# Minibinder design against mannonate dehydratase

Target, mannonate dehydratase: MSLNTAAIQAGSETITANALWTNLERMLAELLPAAEKHGVTMVMHPDDPPLAEFAGKARIMNSVENFERLMRLSPSRHNAICFCQGTFAEMGADIPAAIRRLGAHIRYVHFRDVRGNAECFAETFHDNGPTDMVAAMRAYRDIGFTGPMRPDHVPQLDGEEDGEPGYTMMGRLFAYGYMRGLIQSVQASQPSS

Starting binder: MSHPEDFQLEAIGPKNIIVIIISDDDLYIQDADGDVYYAKDPEELKKEALKFFKKFNFDKIIS

Predicted starting complex, target first:
């Protein structure tokens, strides 16, 4: 990796957004050729929470505009976006519009929702948050998305005693069932020719 | 881990996803089973990432 950690001065409590962008560009210049050679797609996950500053540090992966900047920074089809839908919802993004705006740069989806904003949010069941999930699924269809999609975080159900928070088996089963129903519904409503 | 990562990158192959974390204090890869592989510097992180690209058959183009 060509990332020069010495350029991020030791002892600085205020690593700047500009330094983060410089470090990211250098890191991608090292990783993307290797990823391309091996047929791997690198996808950037948004900062969660997507604040401008968190724990005394600047953050940059916190807006649709900055993801567009990331795509321009290193324009390769192997440099792409993990669209964590819940985290984009924390940003206050219009989810169907954001999906269409980012378009073919989205190569992995965390299909989940939250209520609230970046400073105060709670995870919701996949069918019970504020995002219009039908509109979101139509947007993924409309951009031609064919990559992996996972439910990511789910609320824990009663009787689930030993699962990790957000990853219980019964919660995941519900989320996968909901997602399958949405996919089937969106395809059934699509006039194909 | 209670402080934010500088970046979270994921590598998408035909069968596997790995996570590469870069922060002030930590450079590491987390594999699909949740196991964590720390690197002491960026050169070691690159070597570790390349091992994962090869190990999971990322060398082949999906047809």
């Amino acid at each position: 990796m060509s990332l020069n950690t010495a350029a991020i001065q030791a002892g600085s409590e205020t690593i700047t957004a500009n330094a983060l962008w410089t470090n990211l560009e250098r890191m991608l210049a090292e990783l993307l050729p290797a990823a391309e050679k091996h047929g791997v797609t690198m996808v950037m996950h948004p900062d969660d929470p997507p604040l401008a500053e968190f724990a005394g540090k600047a953050r940059i992966m916190n807006s649709v505009e900055n993801f567009e900047r990331l795509m321009r920074l290193s324009p390769s089809r192997h440099n792409a976006i993990c669209f964590c839908q819940g985290t984009f919802a924390e940003m206050g993004a219009d989810i169907p519009a954001a999906i269409r705006r980012l378009g073919a740069h989205i190569r992995y989806v965390h299909f989940r929702d939250v209520r609230g904003n970046a400073e105060c949010f709670a995870e919701t069941f996949h069918d019970n948050g504020p995002t219009d999930m039908v509109a979101a699924m139509r947007a993924y269809r409309d951009i031609g998305f064919t990559g992996p999609m996972r439910p990511d975080h789910v609320p824990q159900l009663d009787g689930e005693e030993d699962g990790e928070p957000g990853y219980t088996m019964m919660g995941r089963l519900f989320a996968y069932g909901y997602m399958r129903g949405l996919i089937q519904s969106v395809q059934a409503s699509q006039p194909s020719s | 881990m209670s402080h934010p990562e500088d970046f979270q990158l994921e590598a998408i192959g035909p069968k596997n996803i790995i996570v590469i974390i870069i922060s002030d204090d930590d450079l590491y890869i987390q594999d699909a089973d949740g196991d964590v592989y720390y690197a002491k510097d960026p050169e070691e992180l690159k070597k570790e990432a390349l091992k994962f690209f090869k190990k999971f058959n990322f060398d082949k183009i999906i047809s």

All structures and binding outcomes here are computed predictions, and none was tested by experiment.

## The first strand and the start of the helix

Design 1 made I12F in the binder's first strand, where I12 formed a backbone hydrogen bond with target T41 and lay against target V43, Y108 and P148. Predicted affinity fell relative to the starting binder, which remained the current lead. The binder adopted a different pose, with no lasting target contact for F12. The ring may have been too bulky for a site that suited isoleucine.

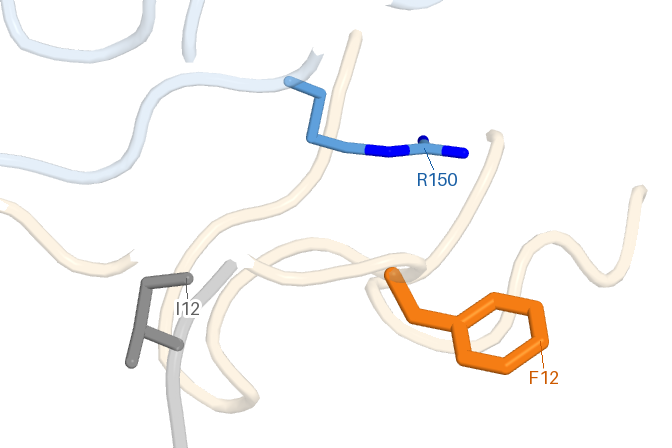
I12F near target R150, with the old binder overlaid on the new pose (old side chain gray, new orange, target residues blue). Dashes in these pictures mark polar contacts in a single prediction; the discussion ignores those that don't recur across predictions.

Design 2 combined D24E+P42E. Binder D24, in a loop, formed a salt bridge with target K57, while P42, in the helix, touched target M1. Predicted affinity was essentially unchanged, and the pair was not kept. E24 only grazed K57, E42 gained a salt bridge with target R26 and contact with M27, and binder L9 lost M27. Gains and losses may have cancelled.

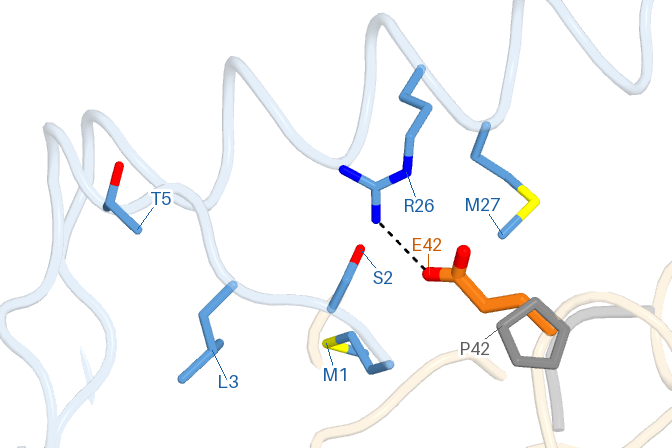
P42E with target M1, S2, L3, T5, R26 and M27.

Design 3 tested L45Y at a helix position that had no consistent target contact. The mutation was computed to be unfavorable and was dropped. The complex could not be modelled with confidence. Interface contacts did not explain this, though tyrosine may have disturbed the binder's own core.

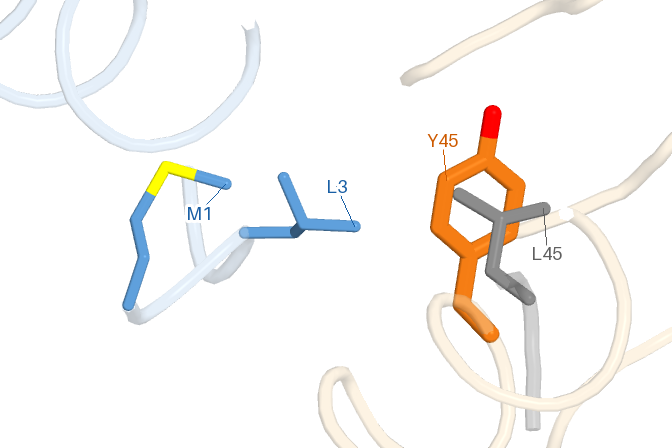
L45Y near target M1 and L3.

## The strands and the N-terminal loop

Design 4 introduced I17L in the second strand, where I17 rested against target Y108. This swap was expected to hurt binding, so I17 stayed. No reliable pose emerged. Although the two residues are isomers, isoleucine branches at the beta carbon and favors strands, which may have mattered here.

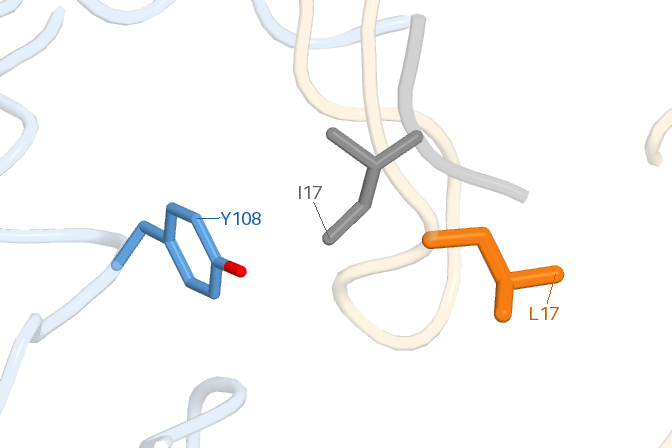
I17L beside target Y108, overlaid on the earlier pose.

Design 5 made P4S in the N-terminal loop, replacing a proline that touched target F54 and A55. Predicted affinity held about level, and the current lead was retained. S4 merely brushed target I15, L20 and K57, suggesting that the proline's contacts contributed little.

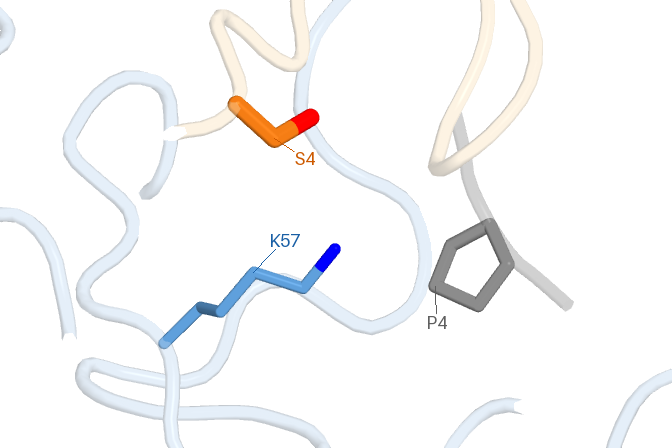
P4S near target K57, with the old binder overlaid on the new pose.

Design 6 returned to the isoleucine next to target T41, V43, Y108 and P148 with I12M. Predicted affinity fell and the mutation was set aside. The binder's placement became uncertain. Like phenylalanine, methionine is hydrophobic but lacks a beta branch, so this strand position probably needed isoleucine's shape as well as its nonpolar character.

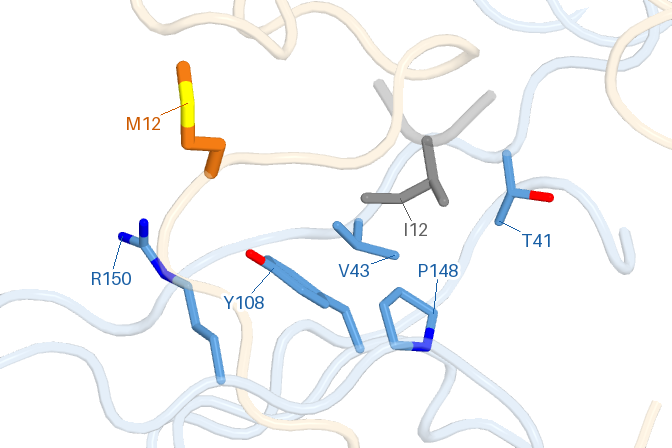
I12M among target T41, V43, Y108, P148 and R150, overlaid on the earlier pose.

Design 7 paired E5D+F7M. Binder E5, in the loop, made a backbone hydrogen bond to target R59, and F7, in the first strand, nestled among target L20, L24, M27, M44 and I60. The combination was computed to be unfavorable and was discarded. It gave no dependable pose. Removing the ring from that hydrophobic pocket was a plausible cause, but the two mutations were not separated.

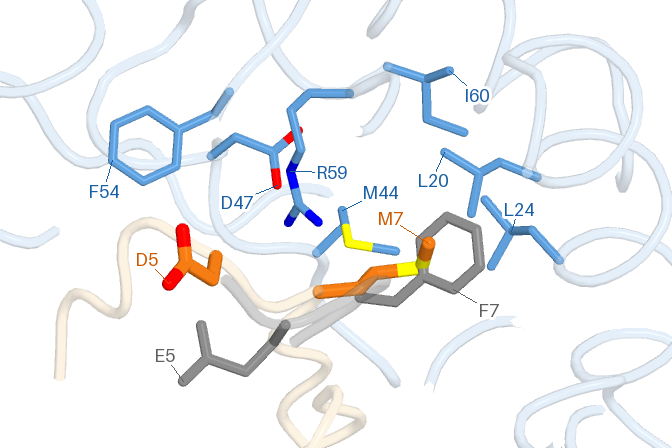
E5D+F7M with target L20, L24, M44, D47, F54, R59 and I60.

## The helix face and the strand pairing

Design 8 placed E43F in the helix, where E43 made only glancing contact with target M1. The mutation was computed to be roughly neutral and was not adopted. F43 found no stable partner, although binder L50 picked up target A34. A large hydrophobic side chain apparently offered little where it could not be buried.

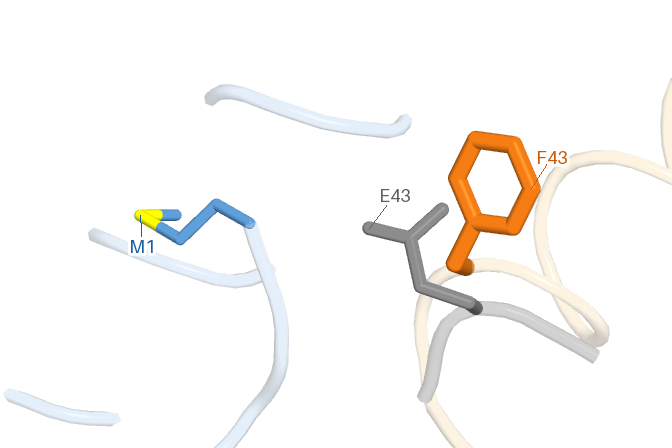
E43F near target M1.

Design 9 made F53K farther along the helix, where F53 covered target A34, A35, H38, V40 and M42. Predicted affinity fell, leaving the current lead in place. No convincing complex was obtained. Lysine probably could neither fill this largely nonpolar patch nor satisfy its charge there.

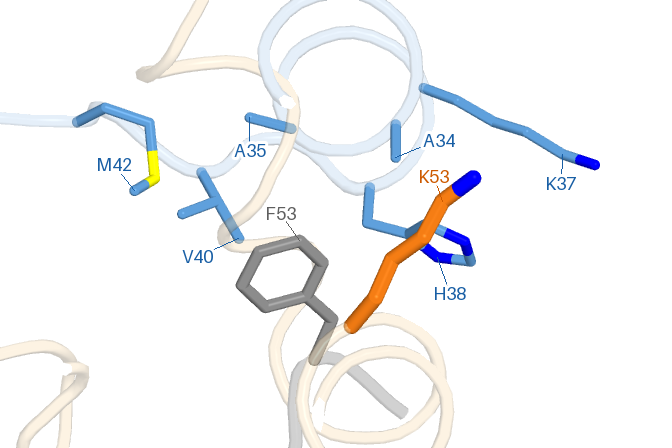
F53K with target A34, A35, K37, H38, V40 and M42, overlaid on the earlier pose.

Design 10 tested E10I in the first strand. Binder E10 shared a backbone hydrogen bond with target V43 and leaned on target Y108. Predicted affinity rose, and this design became the current lead. I10 kept both interactions and added side-chain contact with target V43 and C82. A beta-branched hydrophobic residue likely suited both the strand pairing and these uncharged neighbors better than glutamate.

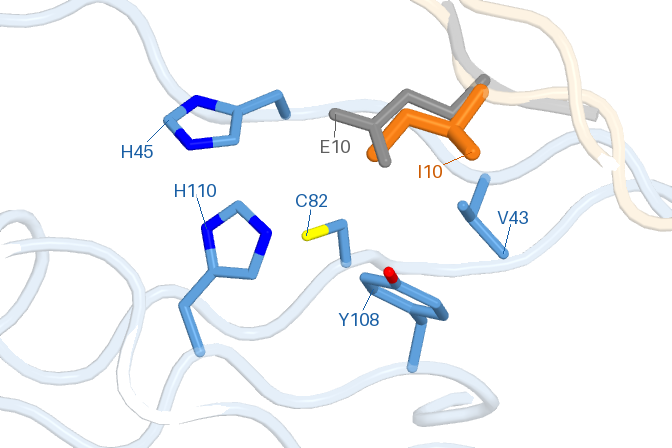
E10I with target V43, H45, C82, Y108 and H110.

Design 11 added Q8K+F56M to that lead. Binder Q8, in the first strand, met target H45 through both a backbone hydrogen bond and packing, while F56, in the helix, lay against target V40. Together the mutations were expected to help binding, and both were carried into the current lead. The pose shifted: K8 preserved the H45 interactions, M56 only skimmed V40, and binder A11 lost target M42. These contacts did not explain the gain, and neither mutation could be credited alone.

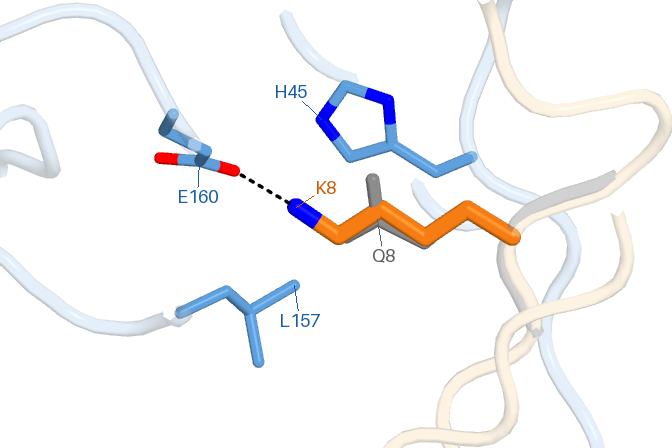
Q8K with target H45, L157 and E160.

## Around the target's helices and K57 loop

Design 12 made D24L, replacing the loop aspartate that sat against target K57 and formed a salt bridge with it. The change was computed to be unfavorable and was not kept. In a shifted pose, L24 of the binder touched target N23 and M27, and binder D25 took over the salt bridge. Binder F7 gained target M61 and A49 gained L31, but D6 lost L20 and its own bridge to K57, and L9 lost M27. An acid at position 24 may have helped position the binder, consistent with glutamate being tolerated in design 2.

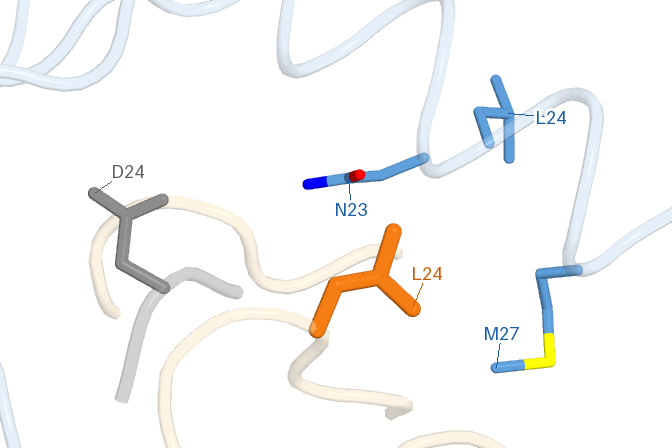
D24L with target N23, L24 and M27, with the old binder overlaid on the new pose.

Design 13 combined D6L+F53V. In the current lead, strand residue D6 touched target L20, formed salt bridges with K57 and R59, and made a backbone hydrogen bond to R59. Binder F53 spanned target L31, A34, A35, H38, V40 and M42. Predicted affinity fell, and both mutations were dropped. The pose moved, with L6 only resting on R59 and V53 reaching just A34, A35 and V40. Binder A11 gained target M42 and L50 gained L31, apparently too little compensation. The lost charge, the smaller side chain or both could have been responsible.

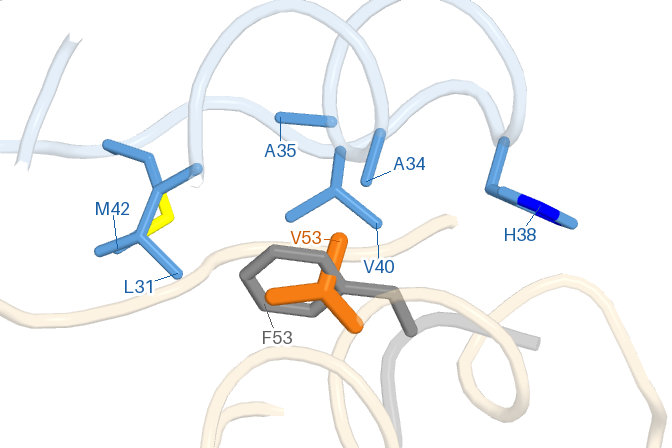
F53V with target L31, A34, A35, H38, V40 and M42.

Design 14 tested F7K, at the strand phenylalanine held by target L20, L24, M44 and I60. Predicted affinity fell sharply, so F7 stayed. The binder no longer settled into a trustworthy pose. Burying a charge in this pocket was probably costly, and design 7, with uncharged methionine, hinted that the ring's shape mattered too.

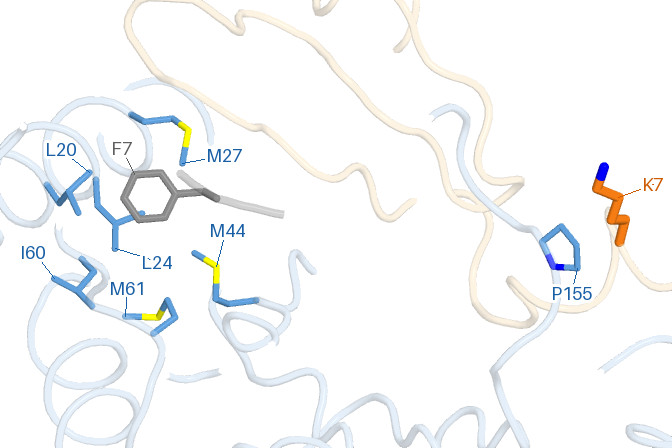
F7K among target L20, L24, M27, M44, I60, M61 and P155, overlaid on the earlier pose.

Design 15 made K46I in the helix, where K46 lay along target E30 and formed a salt bridge with it. The mutation was expected to help binding and joined the current lead. I46 still touched E30 and also reached target M27, while binder L50 lost target A34. Nonpolar contact with the methionine was probably worth more than a salt bridge competing with water.

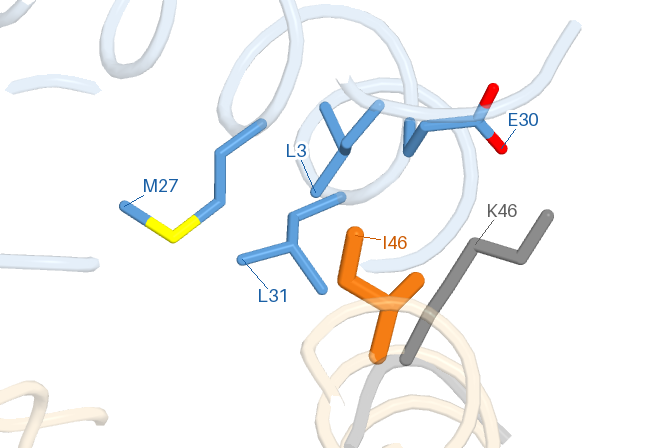
K46I with target L3, M27, E30 and L31.

## What the target favors

Design 15 was the best overall, carrying Q8K+E10I+K46I+F56M. Its interface was modelled with confidence, and its predicted affinity was far above that of the starting binder.

Final binder: MSHPEDFKLIAIGPKNIIVIIISDDDLYIQDADGDVYYAKDPEELIKEALKFFKKMNFDKIIS

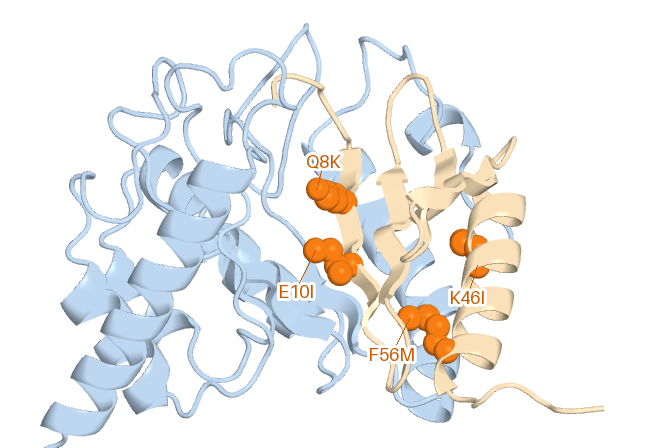
The final complex, with the target pale blue, the binder pale orange and side chains that differ from the start as orange spheres.

The predictions favored a binder strand paired with the target's strand, with backbone hydrogen bonds from binder positions 8, 10 and 12 to target H45, V43 and T41. Isoleucine was preferred at 10 and 12, and at 17 in the neighboring strand. Binder L9 added nonpolar contact with target M27 and M44.

Two phenylalanines appeared to anchor the interface: binder F7 among target L20, L24, M44 and I60, and binder F53 over target L31, A34, A35, V40 and M42. Isoleucine at binder 46 extended the hydrophobic contact to target M27. Binder D6 and D24 supplied acids for target K57 and R59, though D6 was never changed alone. K8 and M56 were supported only as a pair.

The predictions argued against charge at either phenylalanine site, phenylalanine or methionine at 12, and leucine at 17 or 24. Added bulk at helix positions with little target contact was computed to be neutral at 43 and unfavorable at 45.